# Tuning a nanobody against an Acidimicrobiales RNA pyrophosphohydrolase

The surface this nanobody covers on RNA pyrophosphohydrolase from Acidimicrobiales includes a pocket lined with glutamates, arginines and glutamines, and a neighbouring glycine-rich loop. CDR3 reaches into the pocket, while all three CDRs and the framework meet the loop. All structures and binding effects here are computed, not measured in a laboratory.

Target: MIPACCQLGTLDNVAATFRAGVIIVVEHSDGSVLSCERGDIAGAWQLPQGGIDEGETPVAAAWRELEEETGLTSAEVQLSACSDDWTLYELPQGHGLGRHLGQAHRWFRFVVTHDSIQPTVDGNEFVNWSWMRPSDLVDVVAEFRRAGYEAMLLNDDGWHDV

Starting nanobody: QVQLQESGGGLVQAGGSLRLSCAASAAIFKNYNVGWYRQAPGKERAAAAAADSDGYTRAADSVKGRFTISRDNAKNTVYLQMNSLKPEDTAVYYCAAESVKNPGLFYWGQGTQVTVSS

In silico complex, binder last:
Amino acid sequence: MIPACCQLGTLDNVAATFRAGVIIVVEHSDGSVLSCERGDIAGAWQLPQGGIDEGETPVAAAWRELEEETGLTSAEVQLSACSDDWTLYELPQGHGLGRHLGQAHRWFRFVVTHDSIQPTVDGNEFVNWSWMRPSDLVDVVAEFRRAGYEAMLLNDDGWHDV
Amino acid sequence: QVQLQESGGGLVQAGGSLRLSCAASAAIFKNYNVGWYRQAPGKERAAAAAADSDGYTRAADSVKGRFTISRDNAKNTVYLQMNSLKPEDTAVYYCAAESVKNPGLFYWGQGTQVTVSS
Repeated sequence: MIPACCQLGTLDNVAATFRAGVIIVVEHSDGSVLSCERGDIAGAWQLPQGGIDEGETPVAAAWRELEEETGLTSAEVQLSACSDDWTLYELPQGHGLGRHLGQAHRWFRFVVTHDSIQPTVDGNEFVNWSWMRPSDLVDVVAEFRRAGYEAMLLNDDGWHDV
Repeated sequence: QVQLQESGGGLVQAGGSLRLSCAASAAIFKNYNVGWYRQAPGKERAAAAAADSDGYTRAADSVKGRFTISRDNAKNTVYLQMNSLKPEDTAVYYCAAESVKNPGLFYWGQGTQVTVSS
């Protein structure tokens, strides 16, 4: 039995795979993190994330996704840390349309170079942004994301300073 | 924002066929998994068929062999061919697109009624 559960009427499952990606943490000087409101459900917040392209290093993907999702570049932030390993989550079975079992992410932490930076969300999948305390973000993120957020946002373990 | 518009629903006799179409307002090919959900009276909404961003397709056991999902990326359109329809296929059918990048982020159509009479 696959661990996440069950099924959509015993649908054909493909081989278990995890899609590789990155998660972006932009820290404000007060310790809050840049969070994005999803366009599909008002009040649903998460960190920017995205896939690693073929031939792309995880750090290159992180800079690309940062700019794509928030408009921020090295003019506004400085890379300060990355995760030592991947975090994984399985997607809820029976609710999703993809064939991957879940996602695997490397995490990248950036610090702002000044407090007045102005992110620009893409207006499609993310429609708003806010600085949120890490604990508040962990409390509101989708359940399947929560363990990884707790591990990486509420502890210093697993980070490698750059 | 992706917007989805279904068409093709209606009344059909058991054993008949229908083809549902779902037009997407933007390119959905590389960034979204797409599919059809249905909600029969008194039941929870459930996926009937899915096509992932790589083109792999799946169908629920209850409709396997009878329903075929396809996508035409050039037209930004998803189809559901429904054959050998049964009264228990009566439901509202919803087109859906799920972000590959941000799982759990869904765009939904408004739904189209399919009624299969005996």

Numbering is sequential along each chain, not an antibody scheme. Mutations are always in the binder, and "the template" means the best design so far.

## 1. D54Y, Y56W, R58S

In CDR2, D54 forms a salt bridge with target R99, Y56 lies against that arginine, and R58 hydrogen-bonds to the backbone of target L97 and G98. The mutant is predicted to diminish binding. W56 covers target G98 and R99, but Y54 and S58 make no lasting contact, so extra aromatic surface apparently cannot replace the polar links.

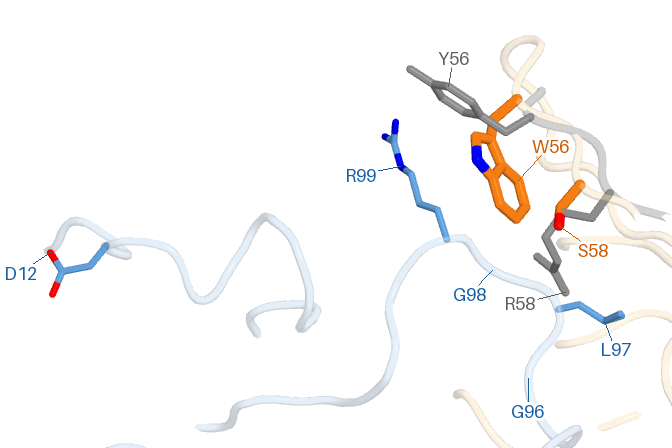
Y56W and R58S near target G98 and R99, with old side chains gray, new ones orange and target residues blue. Here and below, any dashes link polar atoms that lie close in one sampled model; the text follows the consensus of the predictions, so the two can differ.

## 2. D52N, D54E, S99D

Both aspartates pair with target R99, and binder S99 hydrogen-bonds to target E125. By the score, this combination is far inferior. There is no reliable pose to inspect, although removing one charge beside an arginine and adding an acid beside a glutamate are both plausible costs.

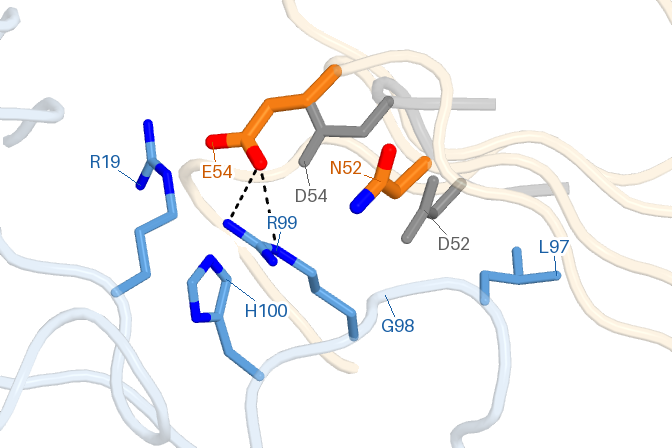
D52N and D54E with target R19, G98 and R99.

## 3. A59L

A59, in CDR2, has no stable contact with the target. Leucine is predicted to boost binding, and this mutant becomes the template. Its backbone hydrogen-bonds to that of target D12, while binder A47 and R58 gain contact with target L11. Since the new bond uses no side-chain atoms, leucine probably helps by changing how this stretch sits.

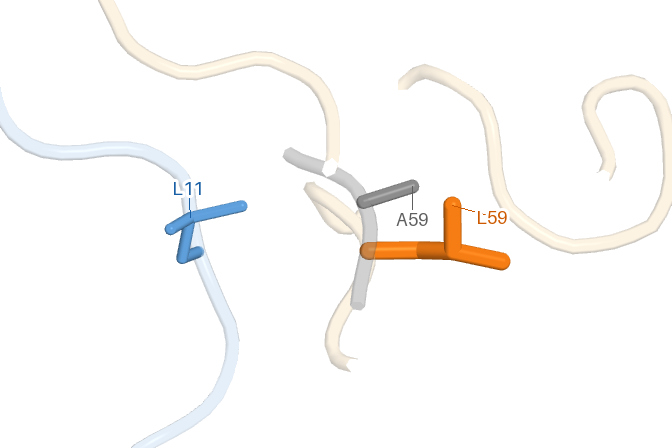
A59L beside target L11.

## 4. L59V, S99H, K101Y

L59 holds the backbone of target D12, S99 bonds to target E125, and K101 forms salt bridges with the target's helical E65, E68 and E69. Together the mutations are predicted to be very harmful. H99 keeps its hydrogen bond, but V59 disengages and Y101 rests against target R19, G50 and G51. Leaving the glutamate cluster without its lysine is a likely contributor.

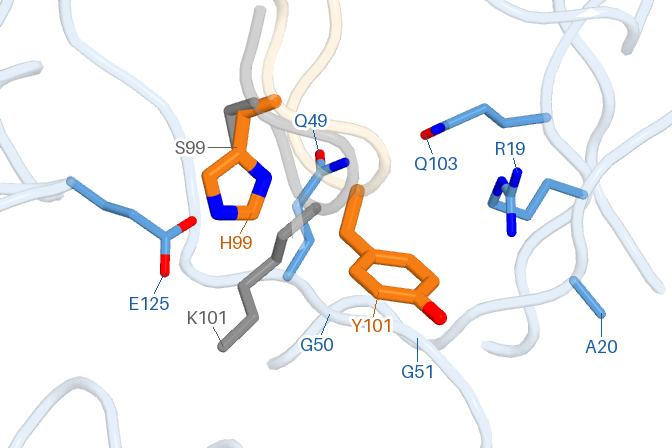
K101Y and S99H among target R19, Q49, G50 and E125.

## 5. P103Y

P103, in CDR3, nestles against target L91 and Q103, with its backbone bonded to target R145. Tyrosine here is predicted to be deleterious. It still touches target L91, but loses the other two partners and bonds through its backbone to target R38. The compact, rigid proline may shape the loop more suitably.

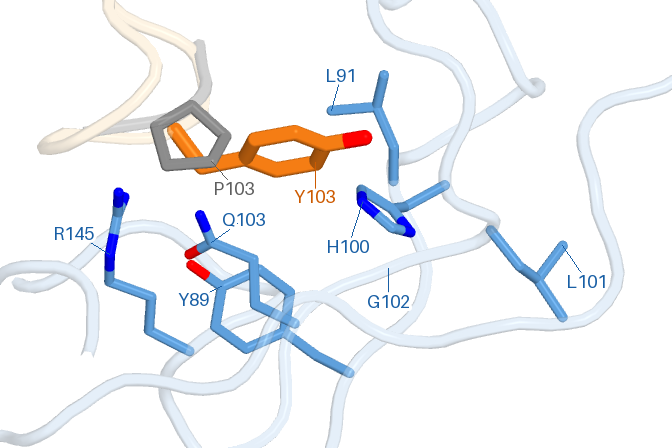
P103Y near target L91, Q103 and R145.

## 6. Y32H, N33K, F106R

Y32 hydrogen-bonds to target E125, N33 and F106 flank target L97, and F106 also bonds through its backbone to target D40. The mutant is predicted to diminish binding sharply. The nanobody shifts, with H32 meeting target D40 and R106 turning to target Q93. Losing the aromatic ring beside the leucine may matter, though no mutation is isolated.

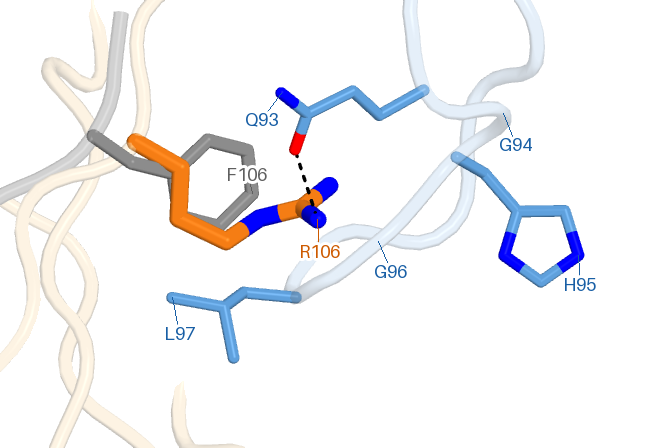
F106R near target Q93 and L97, with the old binder overlaid on the new pose.

## 7. R58K, E98M, F106W

R58 bonds to the backbone of target D12, G96 and G98, E98 bonds to that of target L97, and F106 leans on the same leucine. The result is greatly inferior by the score. In an altered pose, W106 still reaches the leucine, M98 only grazes it and K58 has no steady partner. Presumably lysine and methionine cannot rebuild the hydrogen-bond network.

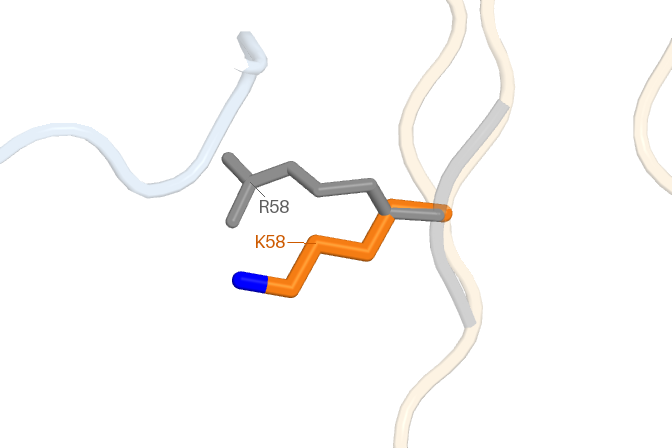
R58K, with the old binder overlaid on the new pose and no target residue near enough to draw.

## 8. N33E

N33, in CDR1, sits against target L97 and G98. This lone mutation is predicted to be strongly deleterious. E33 touches the same residues, so the contacts do not explain the drop. A negative charge may be costly in this partly nonpolar spot.

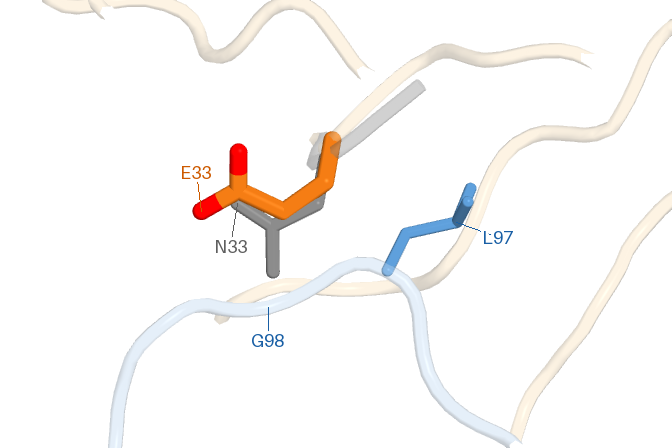
N33E beside target L97 and G98.

## 9. V34M

V34, also in CDR1, only brushes target L97. Methionine is predicted to be neutral, and the template is kept. M34 is just as marginal to the interface, which fits the lack of effect.

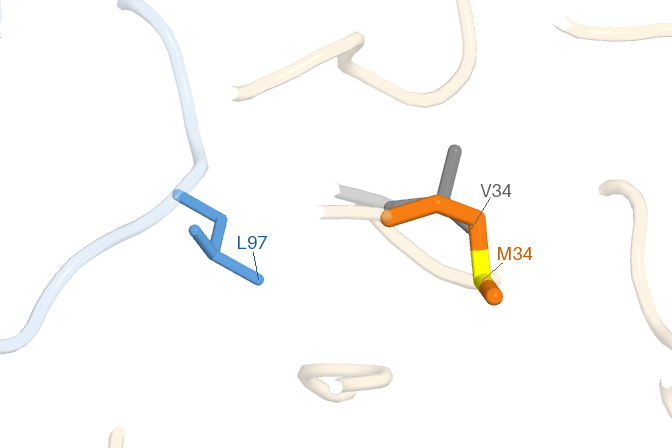
V34M near target L97.

## 10. N33H, G104Q, F106Y

N33 and F106 border target L97, while G104 offers only a backbone hydrogen bond to target R38. This set is predicted to be beneficial, and all three mutations enter the template. H33 and Y106 preserve the old contacts, and Q104 keeps its bond while reaching target P92 and F144. That added packing is a plausible reason, but the credit cannot be divided.

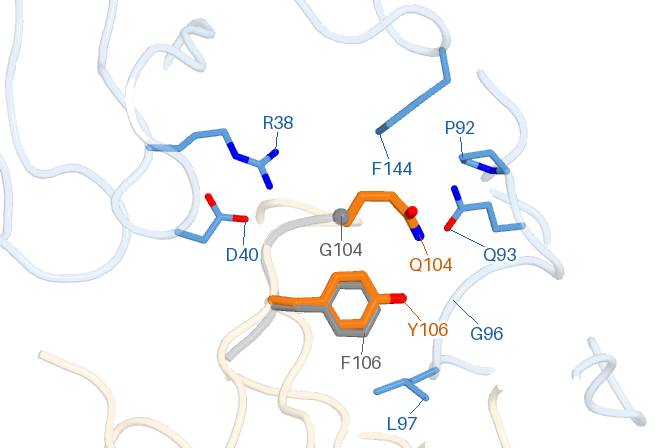
G104Q and F106Y with target R38, P92, L97 and F144.

## 11. T57S, V100F, L105D

T57 has no regular partner, V100 touches target R19 and Q103, and L105 lies across target R38, D40 and E125. Changing them is predicted to be severely harmful. No dependable pose emerges, so the cause is a guess: aspartate could repel the two acids, or phenylalanine could be too bulky.

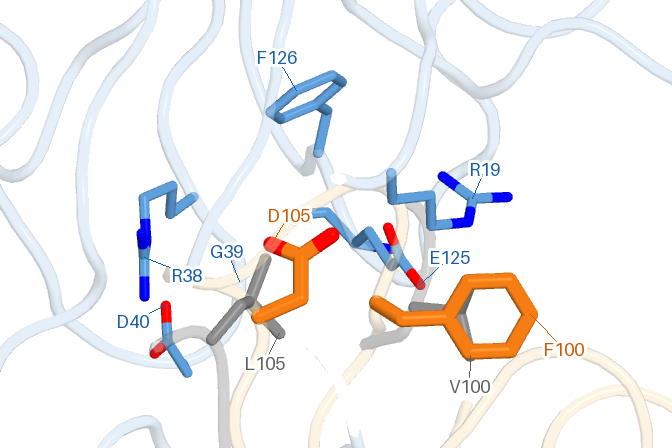
L105D and V100F overlaid on the earlier pose, near target R19, D40 and E125.

## 12. D54L, N102S, Y107A

D54 now only skims target R99, N102 hydrogen-bonds to target Q46 and E125, and Y107 bonds to the backbone of target N124. The mutant is far inferior to the template by the score. L54 remains peripheral, S102 bonds to target R38 and Q46, and A107 loses contact. Binder Y32 also releases target E125, suggesting a loosened hold on that edge of the pocket.

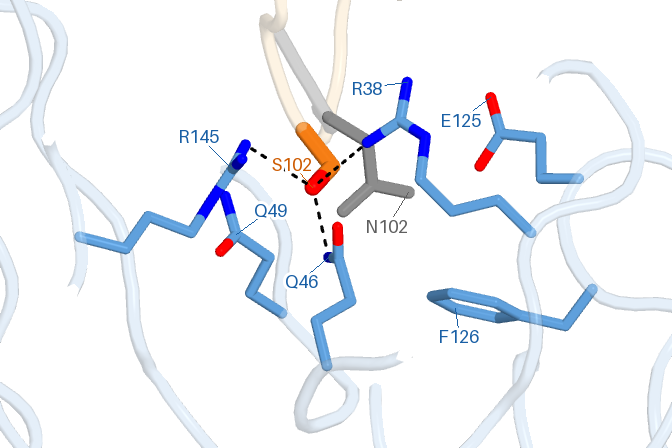
N102S among target R38, Q46 and E125.

## 13. R58Y, A96I, Y106E

R58 links the backbone of target D12 to the glycine-rich loop, A96 hardly reaches target L97, and Y106 rests on it. These mutations are predicted to diminish binding greatly. The pose is too uncertain to read, but tyrosine probably cannot replace arginine's hydrogen bonds, and glutamate is a poor cover for a leucine.

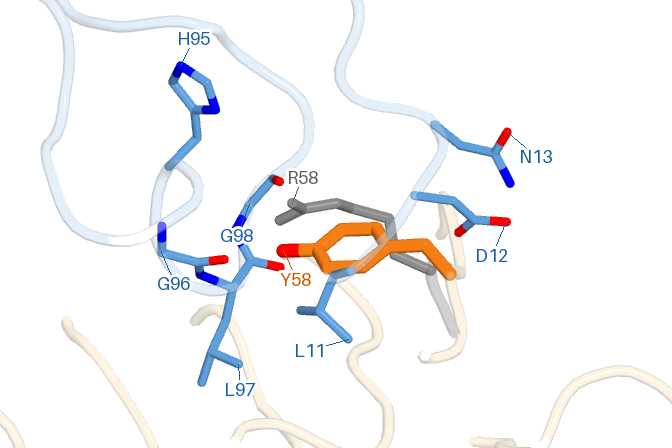
R58Y overlaid on the earlier pose, near target D12, G96 and G98.

## 14. V34M, S53V, Y107W

V34 is at the fringe of target L97, S53 has no persistent contact, and Y107 bonds to the backbone of target N124. The trio is predicted to be helpful and is carried forward. W107 trades the hydrogen bond for packing against target G39 and D40, while M34 and V53 gain no contacts. That points toward the broad tryptophan ring, although it is never tried alone.

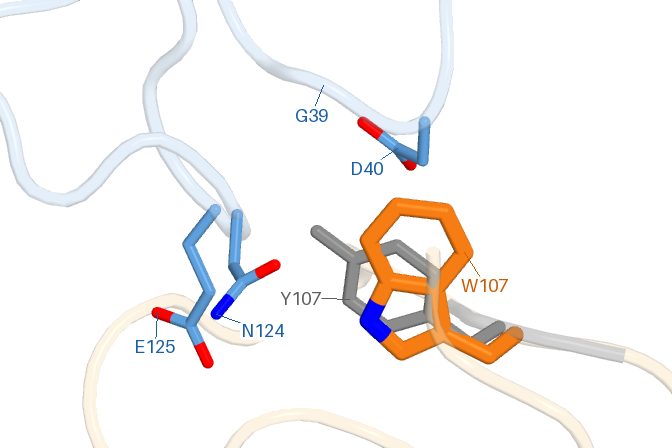
Y107W with target G39, D40 and N124.

## 15. K101E

K101 pairs with target E65, E68 and E69 and bonds through its backbone to target Q49. Reversing its charge is predicted to be harmful. E101 keeps the backbone bond and finds a salt bridge with target R19, but sits close to target E65. The new pairing seemingly fails to offset the repulsion and the lost bridges.

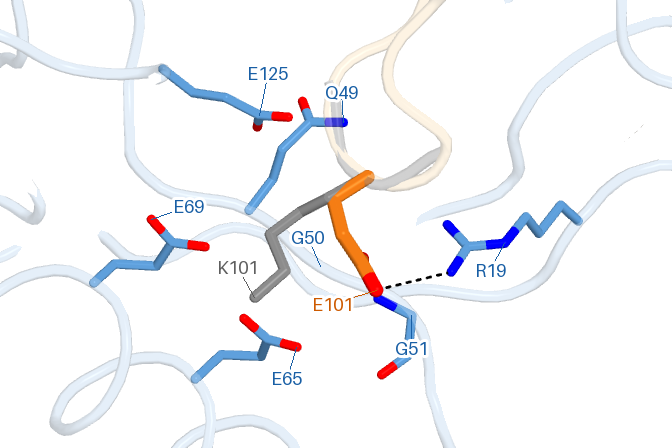
K101E among target R19, Q49, E65 and E69.

## 16. G35V, R58F, P103S

G35 scarcely meets target L97, R58 bonds to the backbone of target D12, G94, G96 and G98, and P103 fits against target L91 and Q103. The mutant is predicted to be highly deleterious. The binder repositions, leaving V35 without a partner, F58 on target L97 to R99, and S103 bonded to target Y89 and Q103. Phenylalanine's inability to donate side-chain hydrogen bonds is one likely cause.

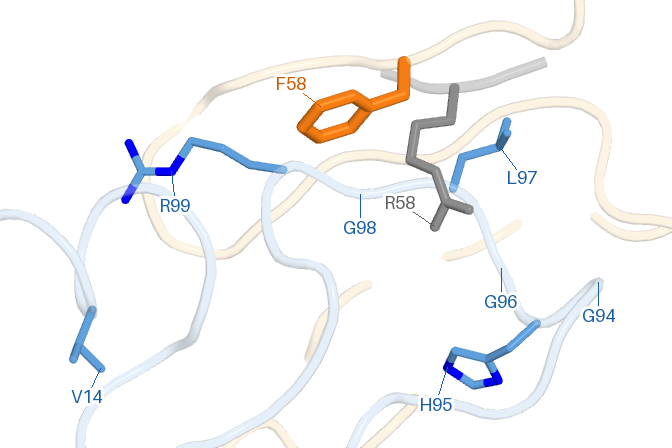
R58F beside target V14 and the loop from G94 to R99.

## What the predictions favor

The best design is mutant 14, far superior to the start by the score and with a confidently predicted interface. It carries N33H, V34M, S53V, A59L, G104Q, F106Y and Y107W.

Final nanobody: QVQLQESGGGLVQAGGSLRLSCAASAAIFKNYHMGWYRQAPGKERAAAAAADVDGYTRLADSVKGRFTISRDNAKNTVYLQMNSLKPEDTAVYYCAAESVKNPQLYWWGQGTQVTVSS

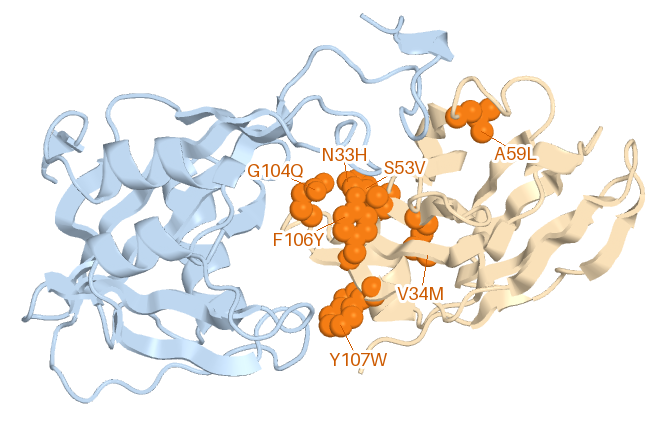
The final complex, with the target pale blue, the binder pale orange and mutated side chains as orange spheres.

In the pocket, the predictions favor lysine at binder position 101, facing the target's glutamates, and proline at 103. Single mutations support both. Combined mutants suggest keeping neutral hydrogen-bonding residues at 99 and 102 and leucine at 105, with glutamine at 104 and tryptophan at 107 adding packing.

Along the glycine-rich loop, they favor surrounding target L97 with binder H33, E98 and a phenylalanine or tyrosine at 106, and meeting target R99 with aspartates at 52 and 54. Binder R58 ties this loop to target D12, next to the backbone bond gained with L59. Every mutant replacing that arginine fares worse, though each also carries other mutations.

They disfavor acids at binder positions 33 and 101 and tyrosine at 103. With less certainty, they also argue against acids at 99 and 105 and either charge at 106.